Side-chain swaps in a nanobody against an ASCH domain protein

The target is an ASCH domain-containing protein from Verrucomicrobia bacterium SCN 57-15.

Target sequence: MILSFGLAKAPALAKTKTVTRRDWSDKYASQFRPGTIHSAWTAAPYARGKFIGKIEIISIQREALVNLSKSREYAREELRKEGGLWTLPEFLKLFEELRFGHPFRVEFKWL

Starting nanobody, numbered sequentially along the chain: EVQLVESGGGLVQAGGSLRLSCVASGITFGSEVMAWYRQPPGNERDWVATIAGSLTFYADSVKGRFTVSRDNAKNTLYLQMNSLEPEDTATYYCWDWDRDIWGQGTLVTVSS

The two are predicted to dock like this:
């Protein structure tokens, strides 16, 4: 499958981003099982994207977004893994529609 | 140098309400993330509520009953607690995420 990193382009290009949170259906998420290999790209649908590299899924599970607000240490580490671009309020604002939801937390490694 | 001071705790009957306050001293209240925790007698400190920018989050056990808010002009974080239950009995702590500092706590006792 293809994963796009438009909002986190710089840390994706630098390959320092190792976690992404996605508002996916269970059916769509089932394609990203641990050990599966996917292609990372810079593009949104309307932009010319560039291939960044291959990734392998380490884990995928729903995680309540509120968990980031419950532990300073966890939030700091997760924000670092997300690419280090945002403070906690800025990051949570990206998911404003999901503030009560359970997005998929996808952890991956670069190949 | 920066201190958080909670107040507004006390004894209240089940079904009652209290409003807790947490006042920051030493600097202007500028943290983006503040939270309330509570420690029931003989138990671990539990998360209650968080305010992060304009967003609020609540533990399942307090949703619909508690409201976190803040007044930046007064350097004060609030917890409005309604429909209190004996299980809400705890020492309530204010937490500043950015500075990693805690208040001294305020005791809330809910009698049946």
């Amino acid at each position: 499958m293809i994963l796009s990193f438009g909002l986190a382009k710089a840390p994706a290009l630098a390959k320092t981003k190792t976690v992404t949170r996605r508002d996916w259906s269970d059916k769509y998420a089932s394609q990203f099982r641990p050990g599966t290999i996917h292609s990372a790209w810079t593009a949104a649908p309307y932009a010319r994207g560039k291939f960044i590299g291959k990734i392998e899924i380490i884990s995928i599970q729903r995680e309540a977004l509120v968990n980031l607000s419950k532990s300073r240490e966890y939030a700091r580490e997760e924000l670092r893994k997300e690419g280090g671009l945002w403070t906690l309020p800025e990051f949570l604002k990206l998911f404003e529609e999901l503030r009560f939801g359970h997005p998929f937390r996808v952890e991956f490694k670069w190949l | 140098e920066v201190q958080l001071v909670e107040s507004g705790g006390g004894l209240v009957q089940a079904g009652g309400s209290l409003r807790l306050s947490c006042v920051a001293s030493g600097i202007t209240f500028g943290s983006e993330v503040m939270a309330w925790y509570r420690q029931p007698p003989g138990n671990e400190r539990d998360w209650v509520a968080t305010i992060a920018g304009s967003l609020t989050f609540y533990a399942d056990s307090v949703k619909g009953r508690f409201t976190v808010s803040r007044d930046n002009a007064k350097n004060t974080l609030y917890l409005q607690m309604n429909s209190l239950e004996p299980e809400d009995t705890a020492t309530y702590y204010c937490w500043d995420w950015d500075r990693d500092i805690w208040g001294q706590g305020t005791l809330v006792t809910v009698s049946s």

None of these binders has been made or tested; all structures and binding effects are predictions.

The first design, E32D/F57L, changes the binder's E32 in CDR1, which rests on target P89, and F57 in CDR2, which lies against target V66, L92 and R99. The bottom line is poorer predicted binding than the start. No reliable pose emerges. Both replacements are smaller and may fall short of their partners, but their effects cannot be separated.

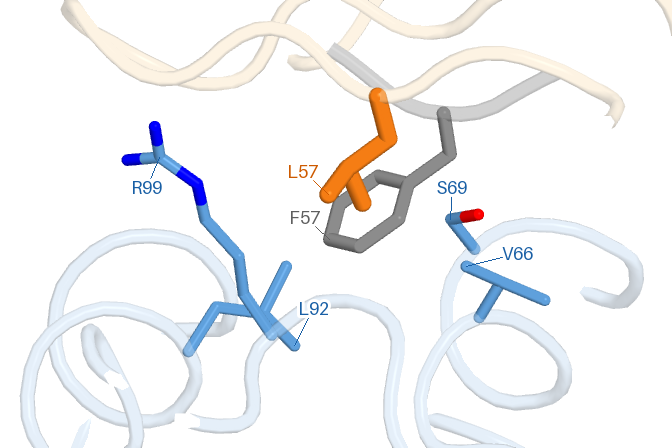
F57L beside target V66, S69, L92 and R99, with the old side chain gray, the new one orange and the target blue. In every panel, a dashed line is a polar contact in that particular model; the text counts only contacts that most of the models share.

F57D/W95H/W97Y alters F57 and two CDR3 tryptophans: W95 touches target R72, while W97 contacts R72, A75 and R76 and hydrogen-bonds to R72 through its backbone. The thing to know is that this combination weakens the predicted interaction. Its placement is uncertain. Shrinking three aromatic side chains, and putting a charge beside target V66 and L92, probably sacrifices nonpolar contact.

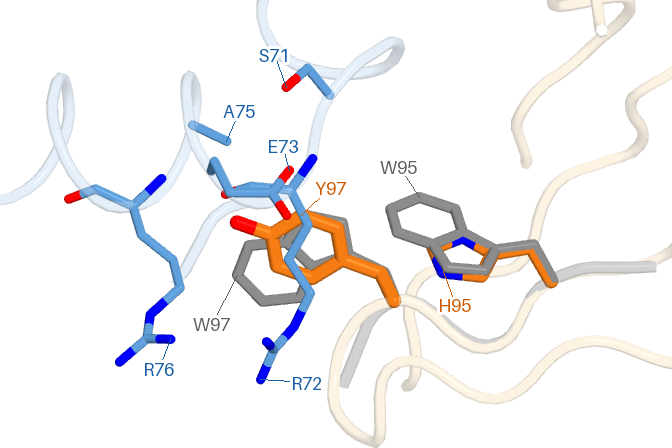
W97Y and W95H, laid onto the earlier pose, near target R72, A75 and R76.

D100S replaces a CDR3 aspartate that lies against target R72 and forms a salt bridge with it. Set against the current lead, still the starting sequence, this variant is predicted to be a far weaker binder. It has no dependable pose. Serine lacks both the charge and the reach of aspartate, and either loss could matter.

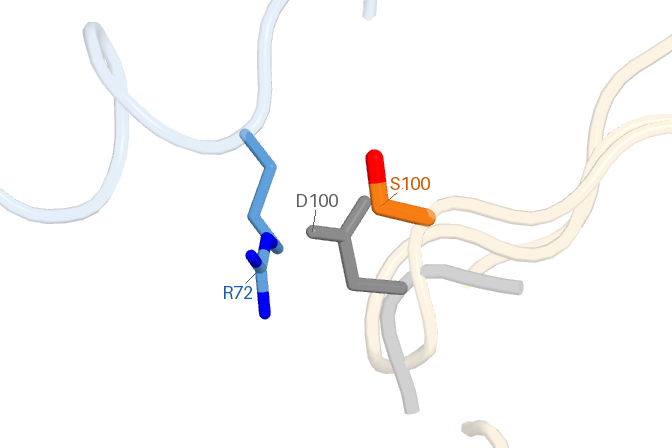
D100S beside target R72.

F57Y adds a hydroxyl to the CDR2 ring that touches target V66, L92 and R99. The upshot is improved predicted binding, and this design becomes the current lead. Y57 keeps only V66, but the binder's W95 gains target K70 and its W97 gains target S69. The benefit may come from a small shift in how the whole nanobody sits.

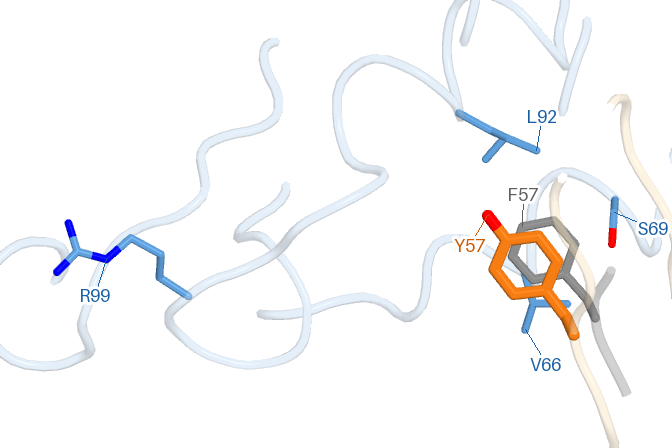
F57Y among target V66, S69, L92 and R99.

E32R/Y57N reverses the binder's charge next to target P89 and removes its ring from target V66. What matters here is that the pair greatly weakens the modelled interaction. No clear pose results. Asparagine offers V66 little nonpolar surface, and arginine may be unwelcome near target K93.

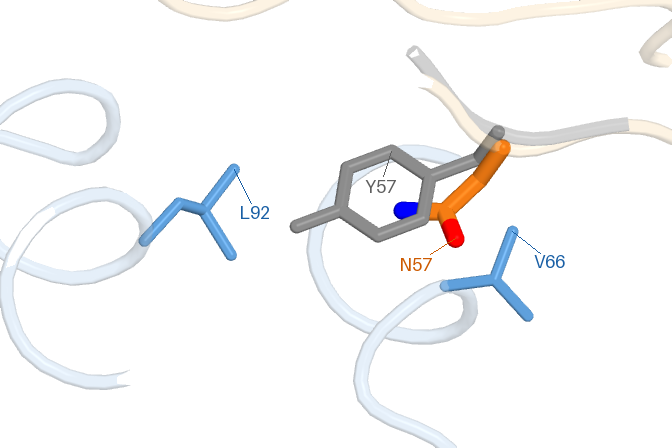
Y57N beside target V66 and L92.

In G53L/R99S/D100G, the binder's G53 in CDR2 grazes target P89 and its R99 in CDR3 grazes target R72. Its D100 pairs with R72 but also sits near the like charge of target E73. Compared with the current lead, the variant is expected to bind more weakly. L53 now rests on P89, but S99 and G100 only brush R72, and W95 loses target K70. Those losses plausibly outweigh the added contact.

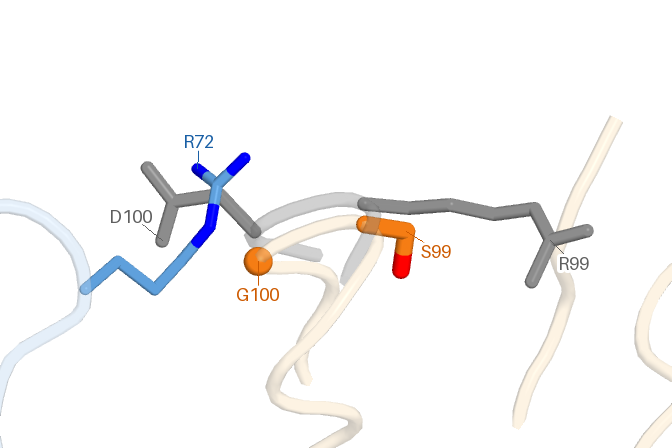
D100G and R99S beside target R72.

V33T/L55A/D98E changes the binder's V33 in CDR1, against target L88 and P89; L55 in CDR2, against target L92 and E96; and D98 in CDR3, whose backbone hydrogen-bonds to target R72. The net result is much poorer predicted binding. The pose is unresolved. A more polar residue at 33 and a shorter one at 55 could both erode hydrophobic contact, though no swap is isolated.

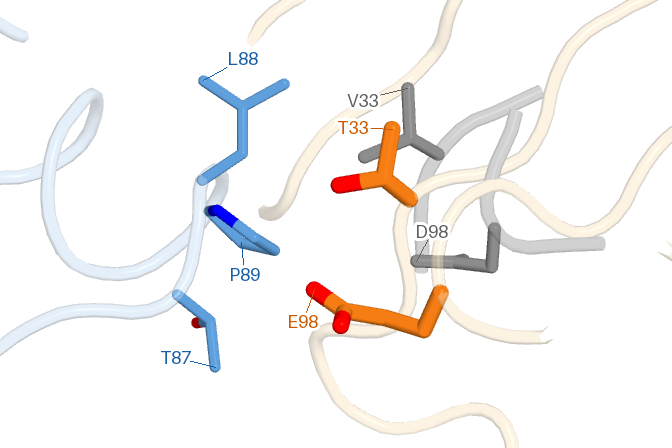
V33T and D98E near target T87, L88 and P89.

A52V/W97F enlarges a CDR2 alanine that just reaches target P89 and L92, and trims the CDR3 ring lying on target S69, R72, A75 and L88. The point to note is that the pair strengthens the predicted interaction, so both swaps enter the current lead. V52 settles onto P89 and L92, while F97 keeps S69, R72, L88 and its backbone bond. The binder's E32 gains a salt bridge to target K93 and its T50 reaches target V66, although V33 loses L88 and D98 loses its bond to R72. A closer fit along the target's helical face seems likely, with the credit shared.

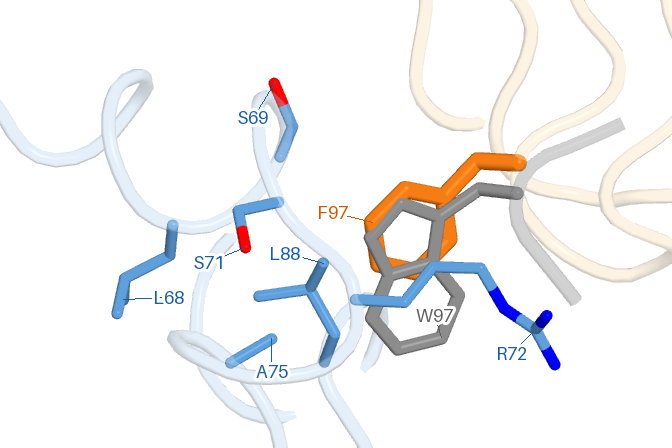
W97F among target S69, R72, A75 and L88.

Y57N on its own replaces the binder's tyrosine, which now touches target V66 and E96 and hydrogen-bonds to E96. Set against the current lead, it is a far weaker binder in the prediction. No trustworthy pose is found. Asparagine can form hydrogen bonds, but is probably too short to span these partners.

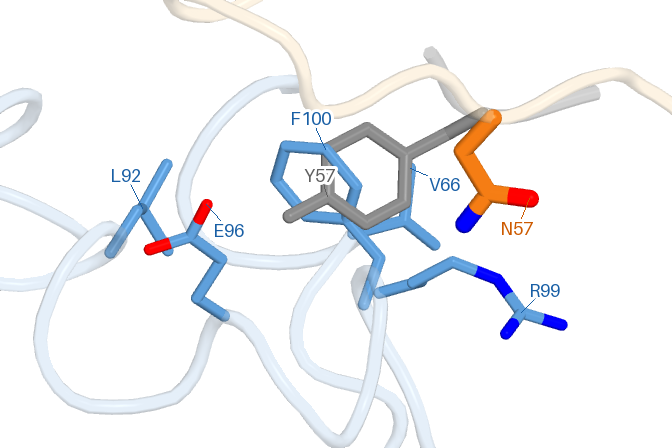
Y57N near target V66, L92 and E96.

W95D puts an acid in place of the CDR3 tryptophan lying against target K70 and R72. The bottom line is a large loss of predicted binding. The nanobody cannot be placed with confidence. Although the charges are complementary, these long basic side chains seem better served by a broad ring to lie against.

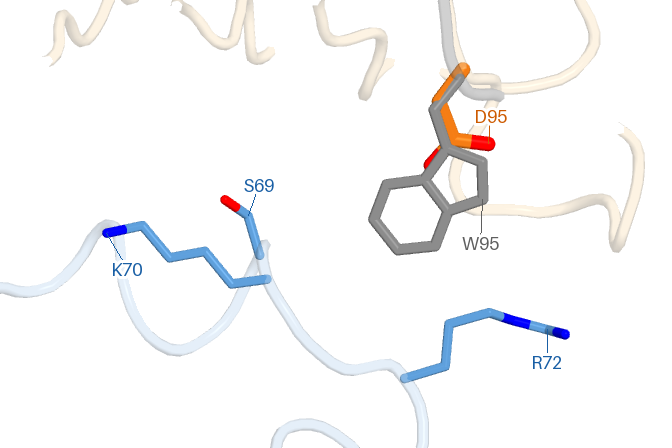
W95D, laid onto the earlier pose, near target S69, K70 and R72.

G53A/L55K/Y57D changes three CDR2 residues: G53 has no consistent contact, L55 lies on target L92, K93 and E96, and Y57 spans target V66 and E96. The thing to know is that these swaps sharply weaken the computed interaction. The pose is undefined. Both new charges would flank target L92, with K55 near the like charge of K93 and D57 near that of E96, which may explain the loss.

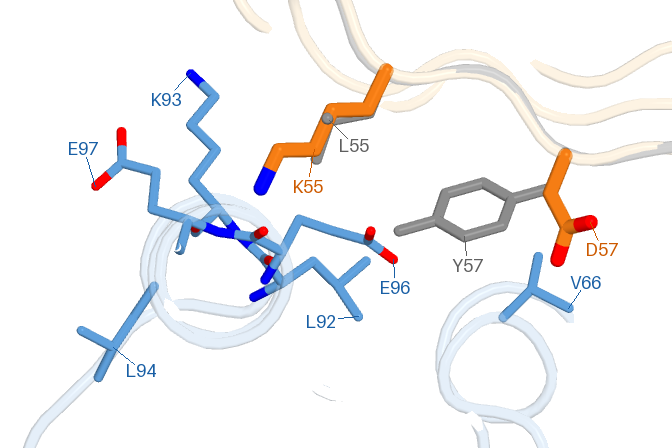
Y57D and L55K, laid onto the earlier pose, near target V66, L92, K93 and E96.

Y57L/F97W exchanges the binder's ring at target V66 and E96 for leucine, and enlarges its ring at target S69, R72 and L88. Against the current lead, this variant is expected to bind far more weakly. It yields no credible pose. Earlier leads carried W97, which casts suspicion on L57, though tryptophan might fit less well now that V52 is present.

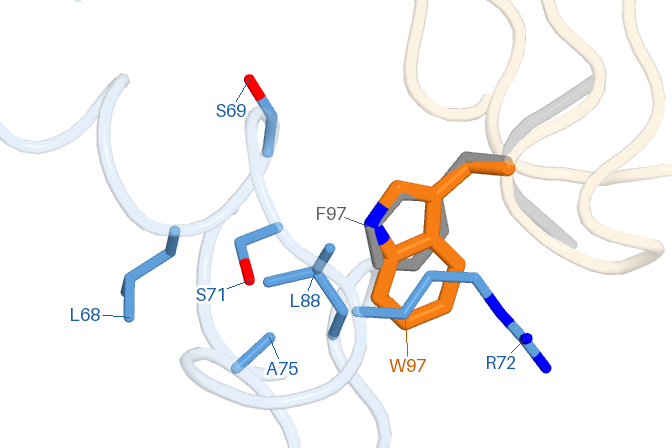
F97W among target S69, R72, A75 and L88.

Y57V places a small branched side chain where the binder's tyrosine meets target V66 and E96. The upshot is much poorer predicted binding. Again no pose is dependable. Hydrophobicity alone appears insufficient here, since valine lacks the length and flat face of a ring.

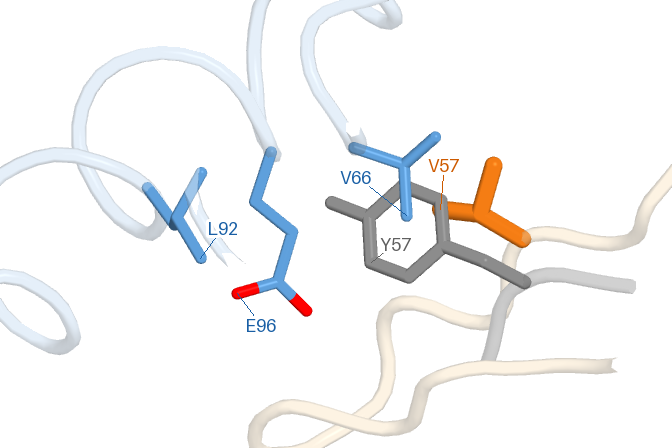
Y57V near target V66, L92 and E96.

S54D/D98E/D100N changes the binder's S54 in CDR2, which has no regular contact, and two CDR3 aspartates: D98 skims target R72 and D100 forms a salt bridge with it. What matters is that the trio strengthens the predicted interaction, and it becomes the current lead. D54 makes no consistent contact, E98 brushes target R72 and P89, and N100 stays against R72 without the salt bridge. These contacts do not explain the gain. They do suggest that size at 100 counts for more than charge in this setting, as asparagine keeps the bulk that serine and glycine lack.

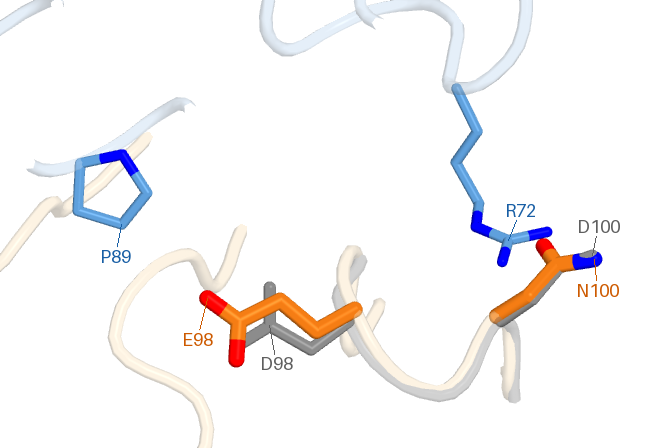
D100N and D98E near target R72 and P89.

V52P/Y57R/E98F replaces the binder's V52 on target P89 and L92, Y57 on target V66, and E98 at the fringe of target R72 and P89. Relative to the current lead, the variant is predicted to be a far weaker binder. Its position is uncertain. Proline may distort CDR2 and arginine may cover V66 poorly, while the part played by F98 is unknown.

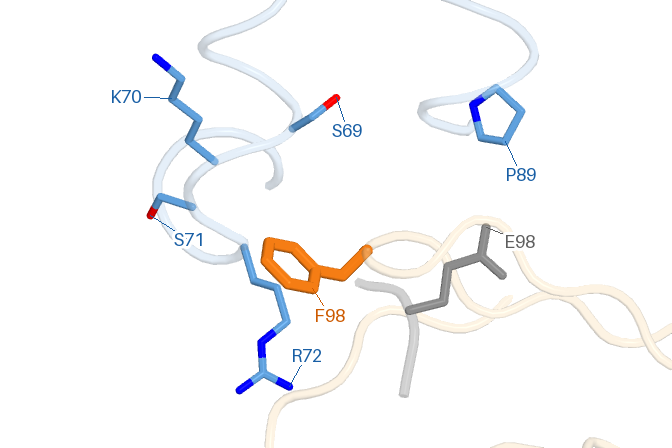
E98F near target S69, K70, R72 and P89.

E32F/L55K/Y57I alters the binder's E32, which touches target P89 and pairs with K93; L55, on target L92, K93 and E96; and Y57, on target V66. The net result is a steep fall in predicted binding. No firm pose emerges. Losing the acid that pairs with K93, adding a lysine nearby and removing the ring could all contribute.

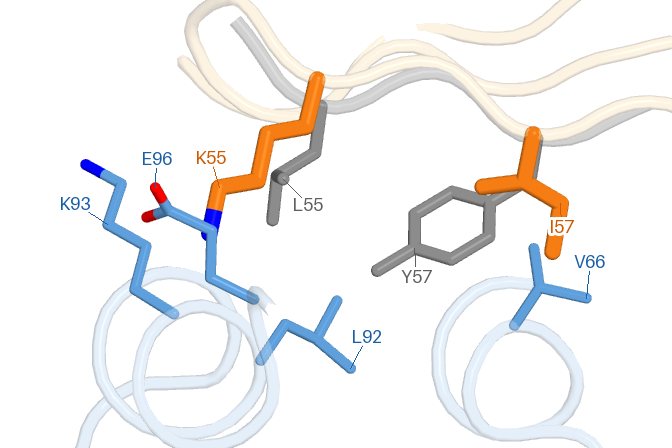
L55K and Y57I, laid onto the earlier pose, near target V66, L92, K93 and E96.

The best design overall carries A52V/S54D/F57Y/W97F/D98E/D100N. It is predicted to bind far better than the start, with moderate confidence in its modelled interface.

Final sequence: EVQLVESGGGLVQAGGSLRLSCVASGITFGSEVMAWYRQPPGNERDWVATIVGDLTYYADSVKGRFTVSRDNAKNTLYLQMNSLEPEDTATYYCWDFERNIWGQGTLVTVSS

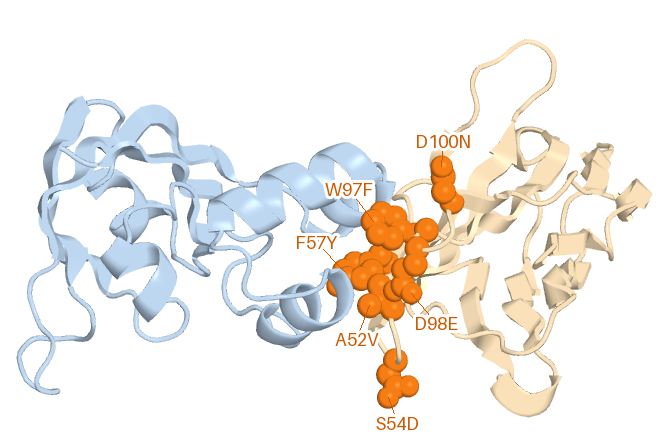
The final complex, with the target pale blue, the binder pale orange and the side chains that differ from the start as orange spheres.

Against this target, the predictions favor aromatic and aliphatic side chains spread over a largely helical surface. The clearest preferences are for tyrosine at binder position 57, over target V66, and tryptophan at 95, against target K70 and R72. F97 also lies on R72, while the binder's V33, V52 and L55 cover target P89 and L92, though none of these was varied alone. Polar support comes from binder E32 pairing with target K93 and T50 hydrogen-bonding to target S69. Framework W47, on target V66 and K70, was never changed, and neither was T50. At binder position 100, the predictions favor aspartate or asparagine against R72. They argue against anything smaller there, against an acid at 95, against losing the ring at 57 and, more tentatively, against lysine or alanine at 55.